Q: What surface of the target does the binder cover?

A: The target is an ImmA/IrrE family metallo-endopeptidase from Bacillota, possibly just one domain of it. The binder, a 94-residue minibinder, lays its third and fourth helices over a patch of strands and loops with a little helix. All structures and outcomes here are computed predictions, untested by experiment.

Q: The target sequence is: MDIKDILFGFLFEIAKEYKLDVNLEEPGSPIPTCVVPEDRNIFLNYTDVGERKQAFQFAHELGHYLNGDQERCDCDSAILDIKIEYYADRTATKLILKGLSKNSIYFSNLYDLMEICAIPFNMVDCVNELITNQYPSLIASFN

The starting binder is: SELERQIDQVVGAFLDPSVTNEQLVQQLRAIPGGDPKLIRKDVLLMKHVLRKQTKQMRHEKGGEPGFDRELDRSLRRTARDLLRVIVARIRAAA

Folding the sequences together gives this model.
């Protein structure tokens, strides 16, 4: 079974637990990948998105929802936006590692895990911390 | 066409800060077969996308000459594209 499919199934079960509707858009749809938290809706548009990156993008939108992120028209802070996106990626990374752990998917090193799961490289310190403290069995050398 | 005229009118309303979400729902409800709850979901989606695009463009180009005009033009194009899909889906459900 493909790791992407296993992770997608895990993420979909989380979305169901939170009663989120997950909408897969047809190729070429102008509706972008996003979450509308007020409406409990996630939209996934994978136009021009390689299969490897799809699970992480889904996890990222779930991260926005789980973090309680919201956008207001009068909020104009580039620094705040960067932090919101960083913490969405951090939550997404946590979800991916949890999915790997629950499905007994192991890697020989952290960089292979990040490459295969499409975790952005700016999350490397986050991954290292999480594996060290919570999921040491995911990487053989961390044991 | 009448559909394109309706879309242009609603685009203007979406970009007008004095227009409430309820007023936008009423404009979309004129399309036969629309469920008010589904229409409200469509309004919320559009507002979220336009807000996110505004933030992204301010991050990339904020402060450049002509930014406000470029933003308005870009948001109108996005709103038109979204509304074409939304209106088509509402009409198909009727």
């Amino acid at each position: 079974m493909d790791i992407k499919d296993i992770l997608f199934g895990f993420l979909f079960e989380i979305a169901k637990e939170y009663k989120l509707d997950v909408n897969l858009e047809e190729p070429g749809s102008p509706i972008p990948t996003c979450v509308v938290p007020e409406d409990r809706n996630i939209f996934l548009n994978y136009t021009d998105v390689g299969e490897r990156k799809q699970a992480f993008q889904f996890a990222h939108e779930l991260g926005h929802y789980l973090n309680g992120d919201q956008e207001r028209c009068d909020c104009d802070s580039a620094i705040l936006d960067i932090k919101i996106e960083y913490y969405a990626d951090r939550t997404a990374t946590k979800l991916i590692l949890k999915g790997l752990s629950k499905n007994s998917i192991y890697f020989s090193n952290l960089y292979d895990l990040m490459e295969i799961c499409a975790i952005p490289f700016n999350m490397v310190d986050c991954v290292n911390e999480l594996i060290t403290n919570q999921y040491p069995s995911l990487i053989a050398s961390f044991n | 066409s009448e559909l394109e005229r309706q879309i242009d009118q609603v685009v203007g309303a979406f970009l007008d800060p004095s227009v409430t979400n309820e007023q936008l729902v009423q404009q979309l409800r004129a399309i036969p077969g629309g469920d008010p709850k589904l229409i409200r979901k469509d309004v919320l989606l559009m507002k979220h996308v336009l807000r996110k695009q505004t933030k992204q463009m301010r991050h990339e180009k904020g402060g450049e000459p002509g930014f406000d005009r470029e933003l308005d033009r870009s948001l109108r194009r996005t709103a038109r594209d979204l509304l074409r899909v939304i209106v088509a889906r509402i009409r198909a459900a009727a």

For the first step, is binding increased, decreased or unchanged by the binder mutations D81E+L82Y?

A: Greatly decreased, by prediction. Binder D81 and L82, on helix 4, rest against target loop residue P30, and L82 also meets target I31. The variant has no reliable placement. The larger side chains may crowd this loop, but neither is tested alone. The start remains the incumbent, the best design so far and the base for the next step.

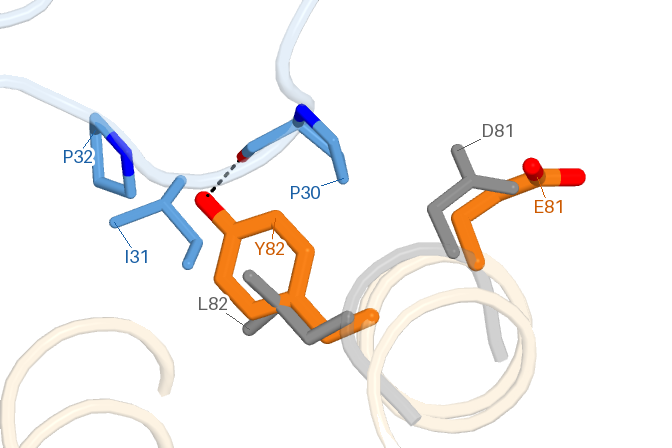
L82Y and D81E beside target P30, I31 and P32, with old side chains gray, new ones orange and target residues blue. The close-ups each come from a single predicted structure, whose polar contacts are dashed; the text goes by what most predictions agree on, which may be fewer bonds.

Q: What's the binding outcome of R51I+R89M?

A: A predicted reduction. On helix 3, isoleucine keeps R51's contact with target E71 and adds target C73. On helix 4, uncharged methionine loses R89's salt bridge to target E25. Binder H48 gives up target C34 and its hydrogen bond to the target V35 backbone, bonding to target E38 instead, while binder K52 pairs with target E61. The gains apparently fail to repay the losses.

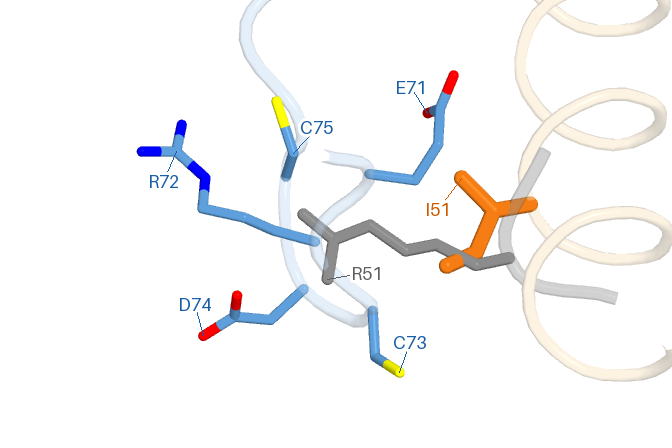
R51I with target residues E71 through C75.

Q: Does L45M+L82F leave affinity intact?

A: No, predicted affinity drops sharply. Binder L45, on helix 3, sits against target I31 and F43, so both leucines share I31. The replacements are still hydrophobic, yet no dependable binding mode emerges, which suggests that shape matters too.

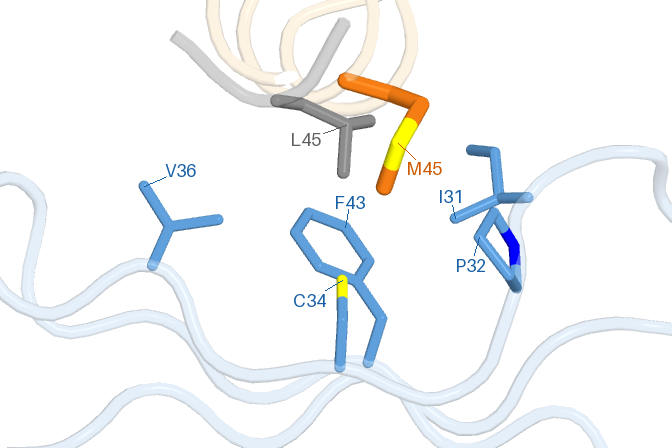
L45M among target I31, V36 and F43.

Q: How would you classify the effect of L44A+L82F?

A: A large decrease in modelled binding, with the binder's position uncertain. Alanine shortens helix 3's L44, which leans on target D39. Every variant with an aromatic ring at binder position 82 fares badly, hinting at limited room, though each carries a second mutation.

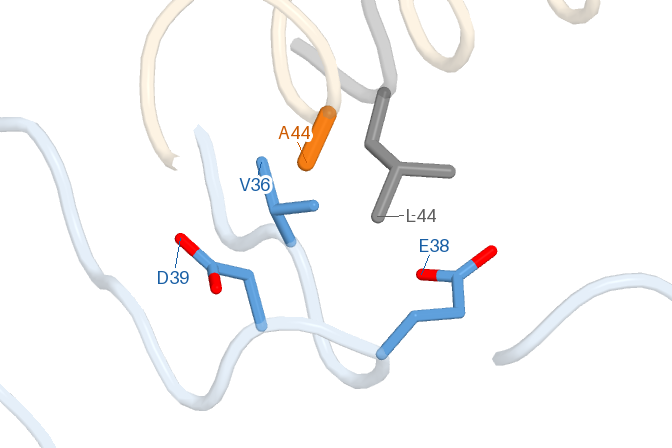
L44A near target V36, E38 and D39.

Q: What comes of K52H+K55N?

A: A steep predicted reduction, and no trustworthy complex. On helix 3, K52 only grazes target T33 and E61, whereas K55 forms a salt bridge with the target's own D81. Short, neutral asparagine cannot replace that charge pair, a plausible cause.

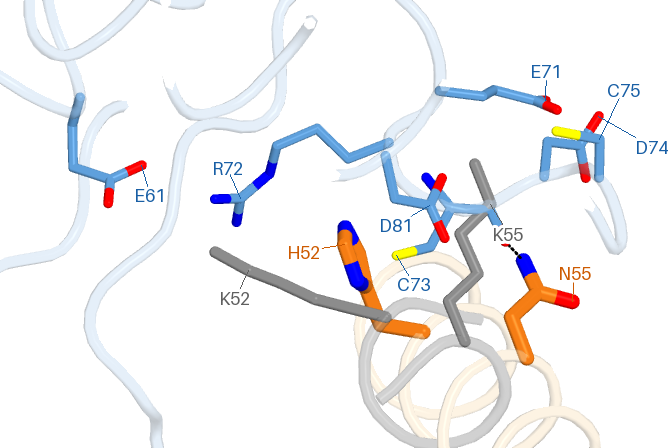
K55N and K52H with target E61, E71 and D81.

Q: Is affinity preserved with R58L+V85A?

A: No, computed affinity falls a long way, and the docking becomes unclear. Binder R58, on helix 3, only brushes target D76, while V85, on helix 4, covers target P30. Alanine may leave that proline ring underpacked, although R58L could also contribute.

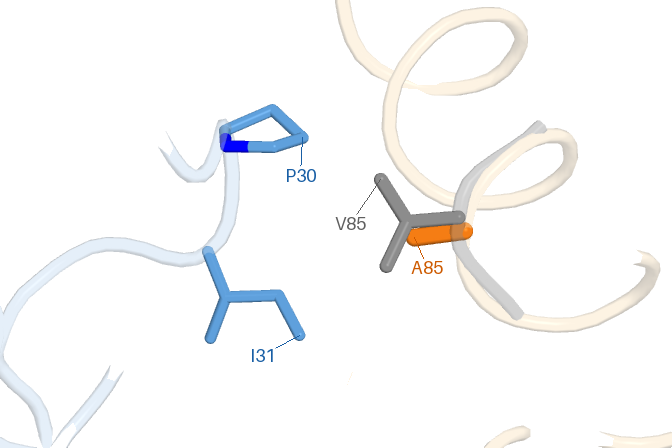
V85A by target P30 and I31, with the variant laid onto the earlier design's pose.

Q: Is binding raised, lowered or unchanged by L45K+R89Y?

A: Much lowered, in the prediction, with no settled arrangement. Lysine brings a charge to where binder L45 meets the hydrophobic target I31 and F43, and tyrosine removes the positive partner of target E25. Either could be costly.

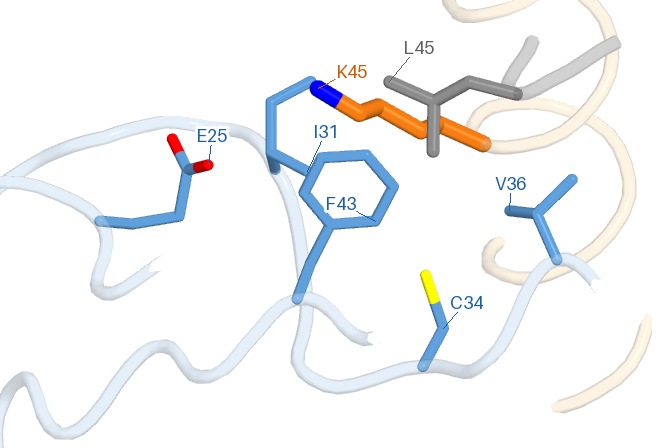
L45K with target I31, V36 and F43.

Q: What's the outcome of I7R+P32A?

A: A predicted improvement, making this the new incumbent. Binder positions 7 and 32 lie in helices 1 and 2, and neither has a lasting contact with the target before or after. The contacts don't explain the gain.

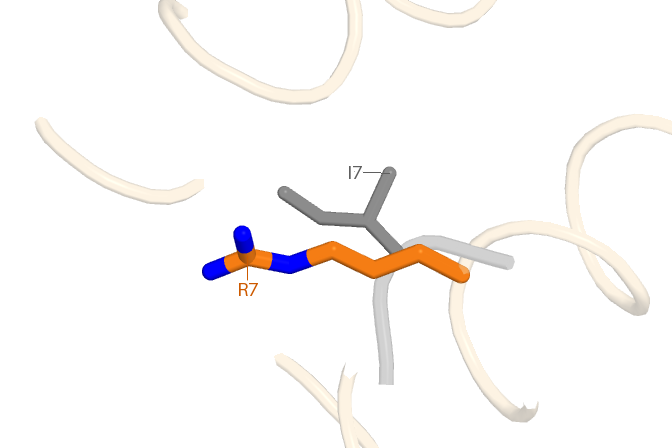
I7R, with no target residue near enough to draw.

Q: Does L45V+D81I leave the new incumbent's affinity intact?

A: No, expected affinity drops heavily, and the binder cannot be placed with confidence. In this incumbent, L45 nestles among target I31, V36 and F43, and binder D81 touches target P30. Valine may be too short to span that hydrophobic cluster, and both replacements branch near the backbone, which helices tend to disfavor.

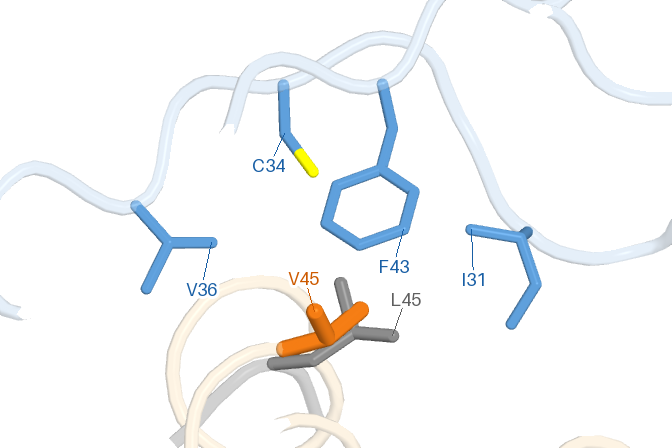
L45V facing target I31, C34, V36 and F43.

Q: How does L45V+D81M classify?

A: Predicted binding is greatly decreased, again without a reliable fit. Offering target P30 a flexible methionine instead of isoleucine rescues nothing. That casts suspicion on L45V, but both variants also lose binder D81.

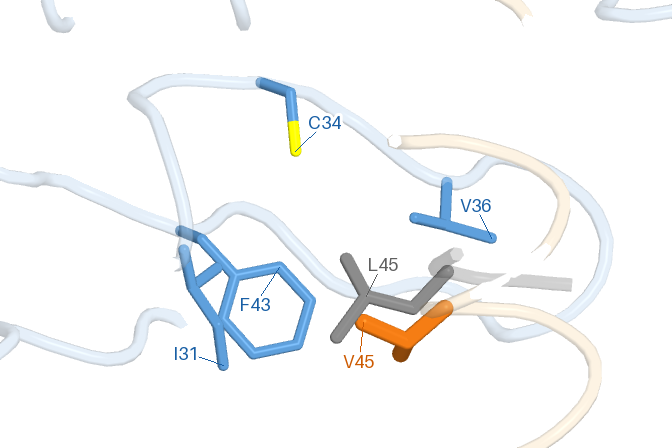
L45V alongside target I31, V36 and F43.

Q: What happens to binding with K41E+K55V?

A: A large predicted reduction, leaving the interface unresolved. Binder K41, on helix 3, lies against target D39, which may repel a glutamate. Valine also removes the charge that binder K55 pairs with target D81.

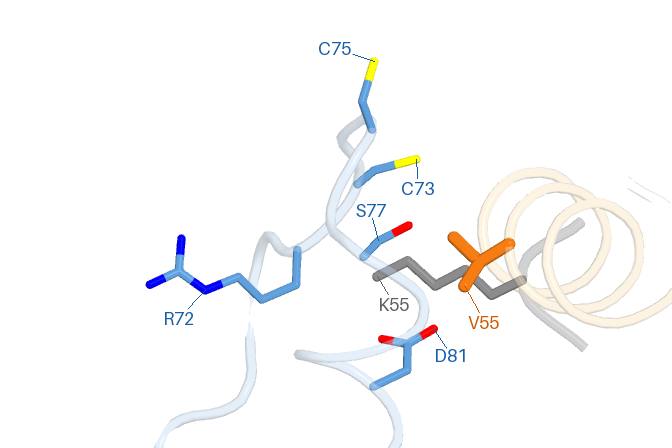
K55V near target C75, S77 and D81.

Q: Does affinity hold with L45H+K52N?

A: No, modelled affinity drops steeply, and no clear binding mode remains. Polar histidine probably suits target I31, V36 and F43 less well than leucine. Asparagine may also fall short of the target T33 backbone, to which the incumbent's K52 hydrogen-bonds.

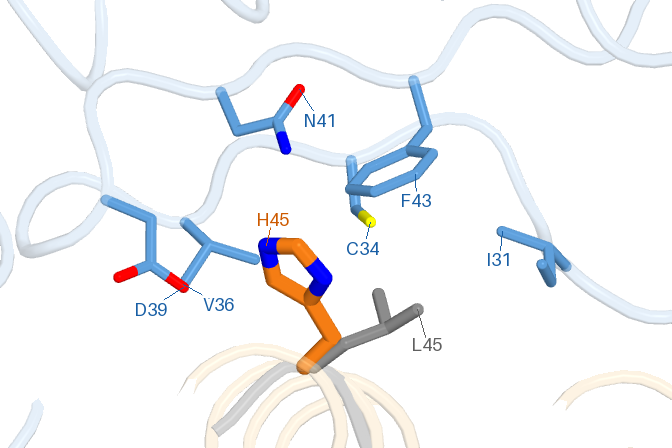
L45H among target I31, V36 and F43, with the variant superimposed on the earlier design's pose.

Q: Is binding increased, decreased or unchanged by D42Y+A88P?

A: Greatly increased, by prediction, so this becomes the incumbent. On helix 3, D42 has no steady contact, while tyrosine lightly touches target I31 and F43. Position 88, on helix 4, makes no lasting contact either way. Binder K41 leaves target D39 to hydrogen-bond with target N23 and lie against target N41 and F43, and binder D81 loosens from target P30. Trading a charge for a ring beside the hydrophobic patch may help, or proline may reshape helix 4; their effects can't be separated.

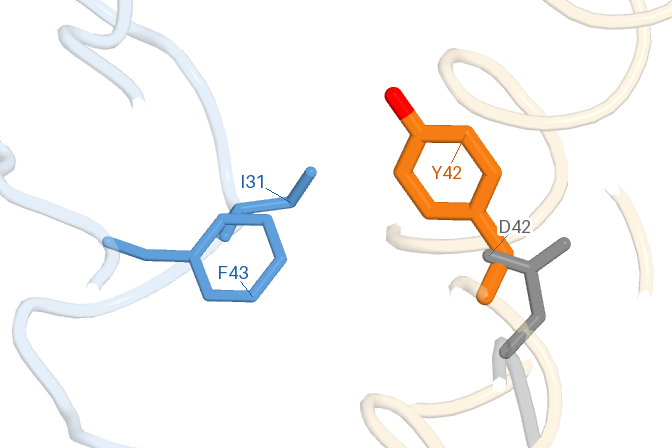
D42Y beside target I31 and F43.

Q: What's the binding outcome of D81Y+R89H?

A: A severe predicted reduction, with no convincing placement. Binder D81 now only skims target P30, and tyrosine adds considerable bulk there. Histidine, shorter than arginine and mostly neutral, is unlikely to sustain the salt bridge to target E25.

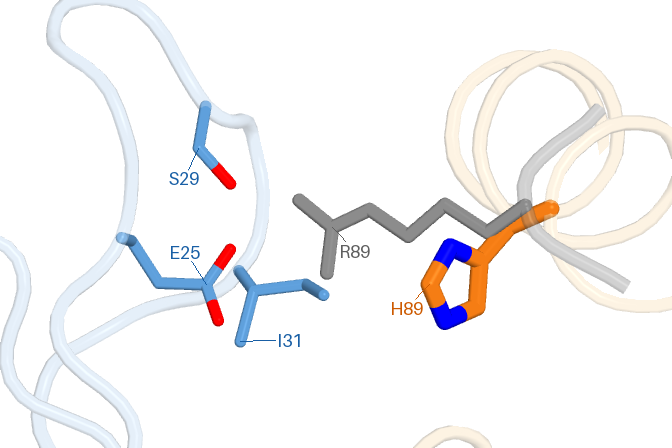
R89H with target E25, S29 and I31.

Q: Does H48M+R89Q leave affinity intact?

A: No, predicted affinity drops. Binder H48, on helix 3, fits against target C34 and V36 and hydrogen-bonds to the target V35 backbone. Methionine lacks the ring's nitrogens and only brushes target V35, V36 and P37. Glutamine reduces the salt bridge with target E25 to a faint touch. A new bridge from binder R40 to target E38 apparently doesn't compensate.

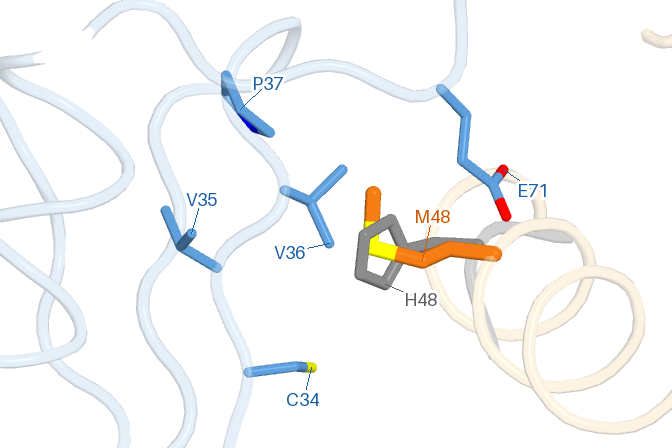
H48M against target C34, V35, V36 and P37.

Q: How would you classify K55R+I86D?

A: Computed binding is greatly decreased, and the complex is ill-defined. Arginine keeps the charge facing target D81 but changes its geometry. On helix 4, I86 just reaches target I31, and aspartate puts a charge beside that hydrophobic residue. Either mutation could be responsible.

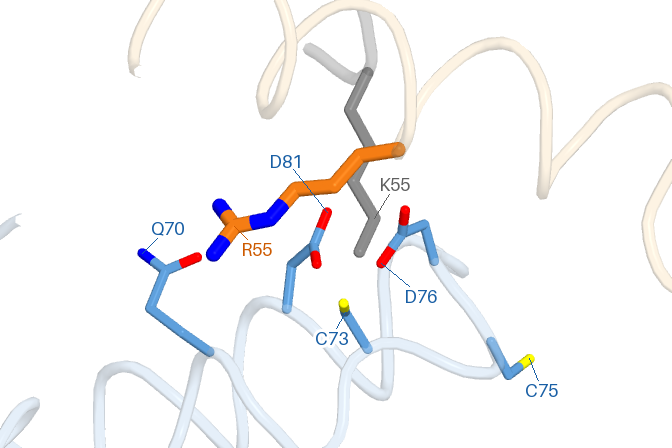
K55R near target C75, D76 and D81.

Q: Which design comes out best overall?

A: The one carrying I7R+P32A+D42Y+A88P. Its predicted binding is far better than the start's, and its interface is modelled with confidence.

Its sequence is: SELERQRDQVVGAFLDPSVTNEQLVQQLRAIAGGDPKLIRKYVLLMKHVLRKQTKQMRHEKGGEPGFDRELDRSLRRTARDLLRVIVPRIRAAA

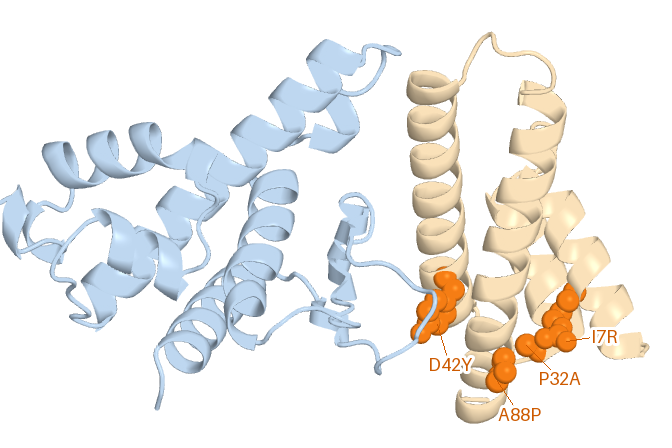
The final complex, with the target pale blue, the binder pale orange and side chains that differ from the start as orange spheres.

Q: What does this target want from a binder?

A: The predictions favor a closely fitted hydrophobic center: binder L45 against target I31, V36 and F43, binder V49 on target P32, and binder L82 and V85 over target P30. Around it they favor polar partners: binder H48 for the target V35 backbone, binder K41 for target N23, and the positive binder K55 and R89 for target D81 and E25. Binder L44 and H59 add packing on target D39 and A78.

They disfavor variants that replace binder L45, put a ring at position 82, shrink V85, remove those polar partners or add an acid at 41 or 86. Since all mutations come in pairs, each individual preference is an inference. The favored designs keep the contacting residues and change positions with no steady prior contact.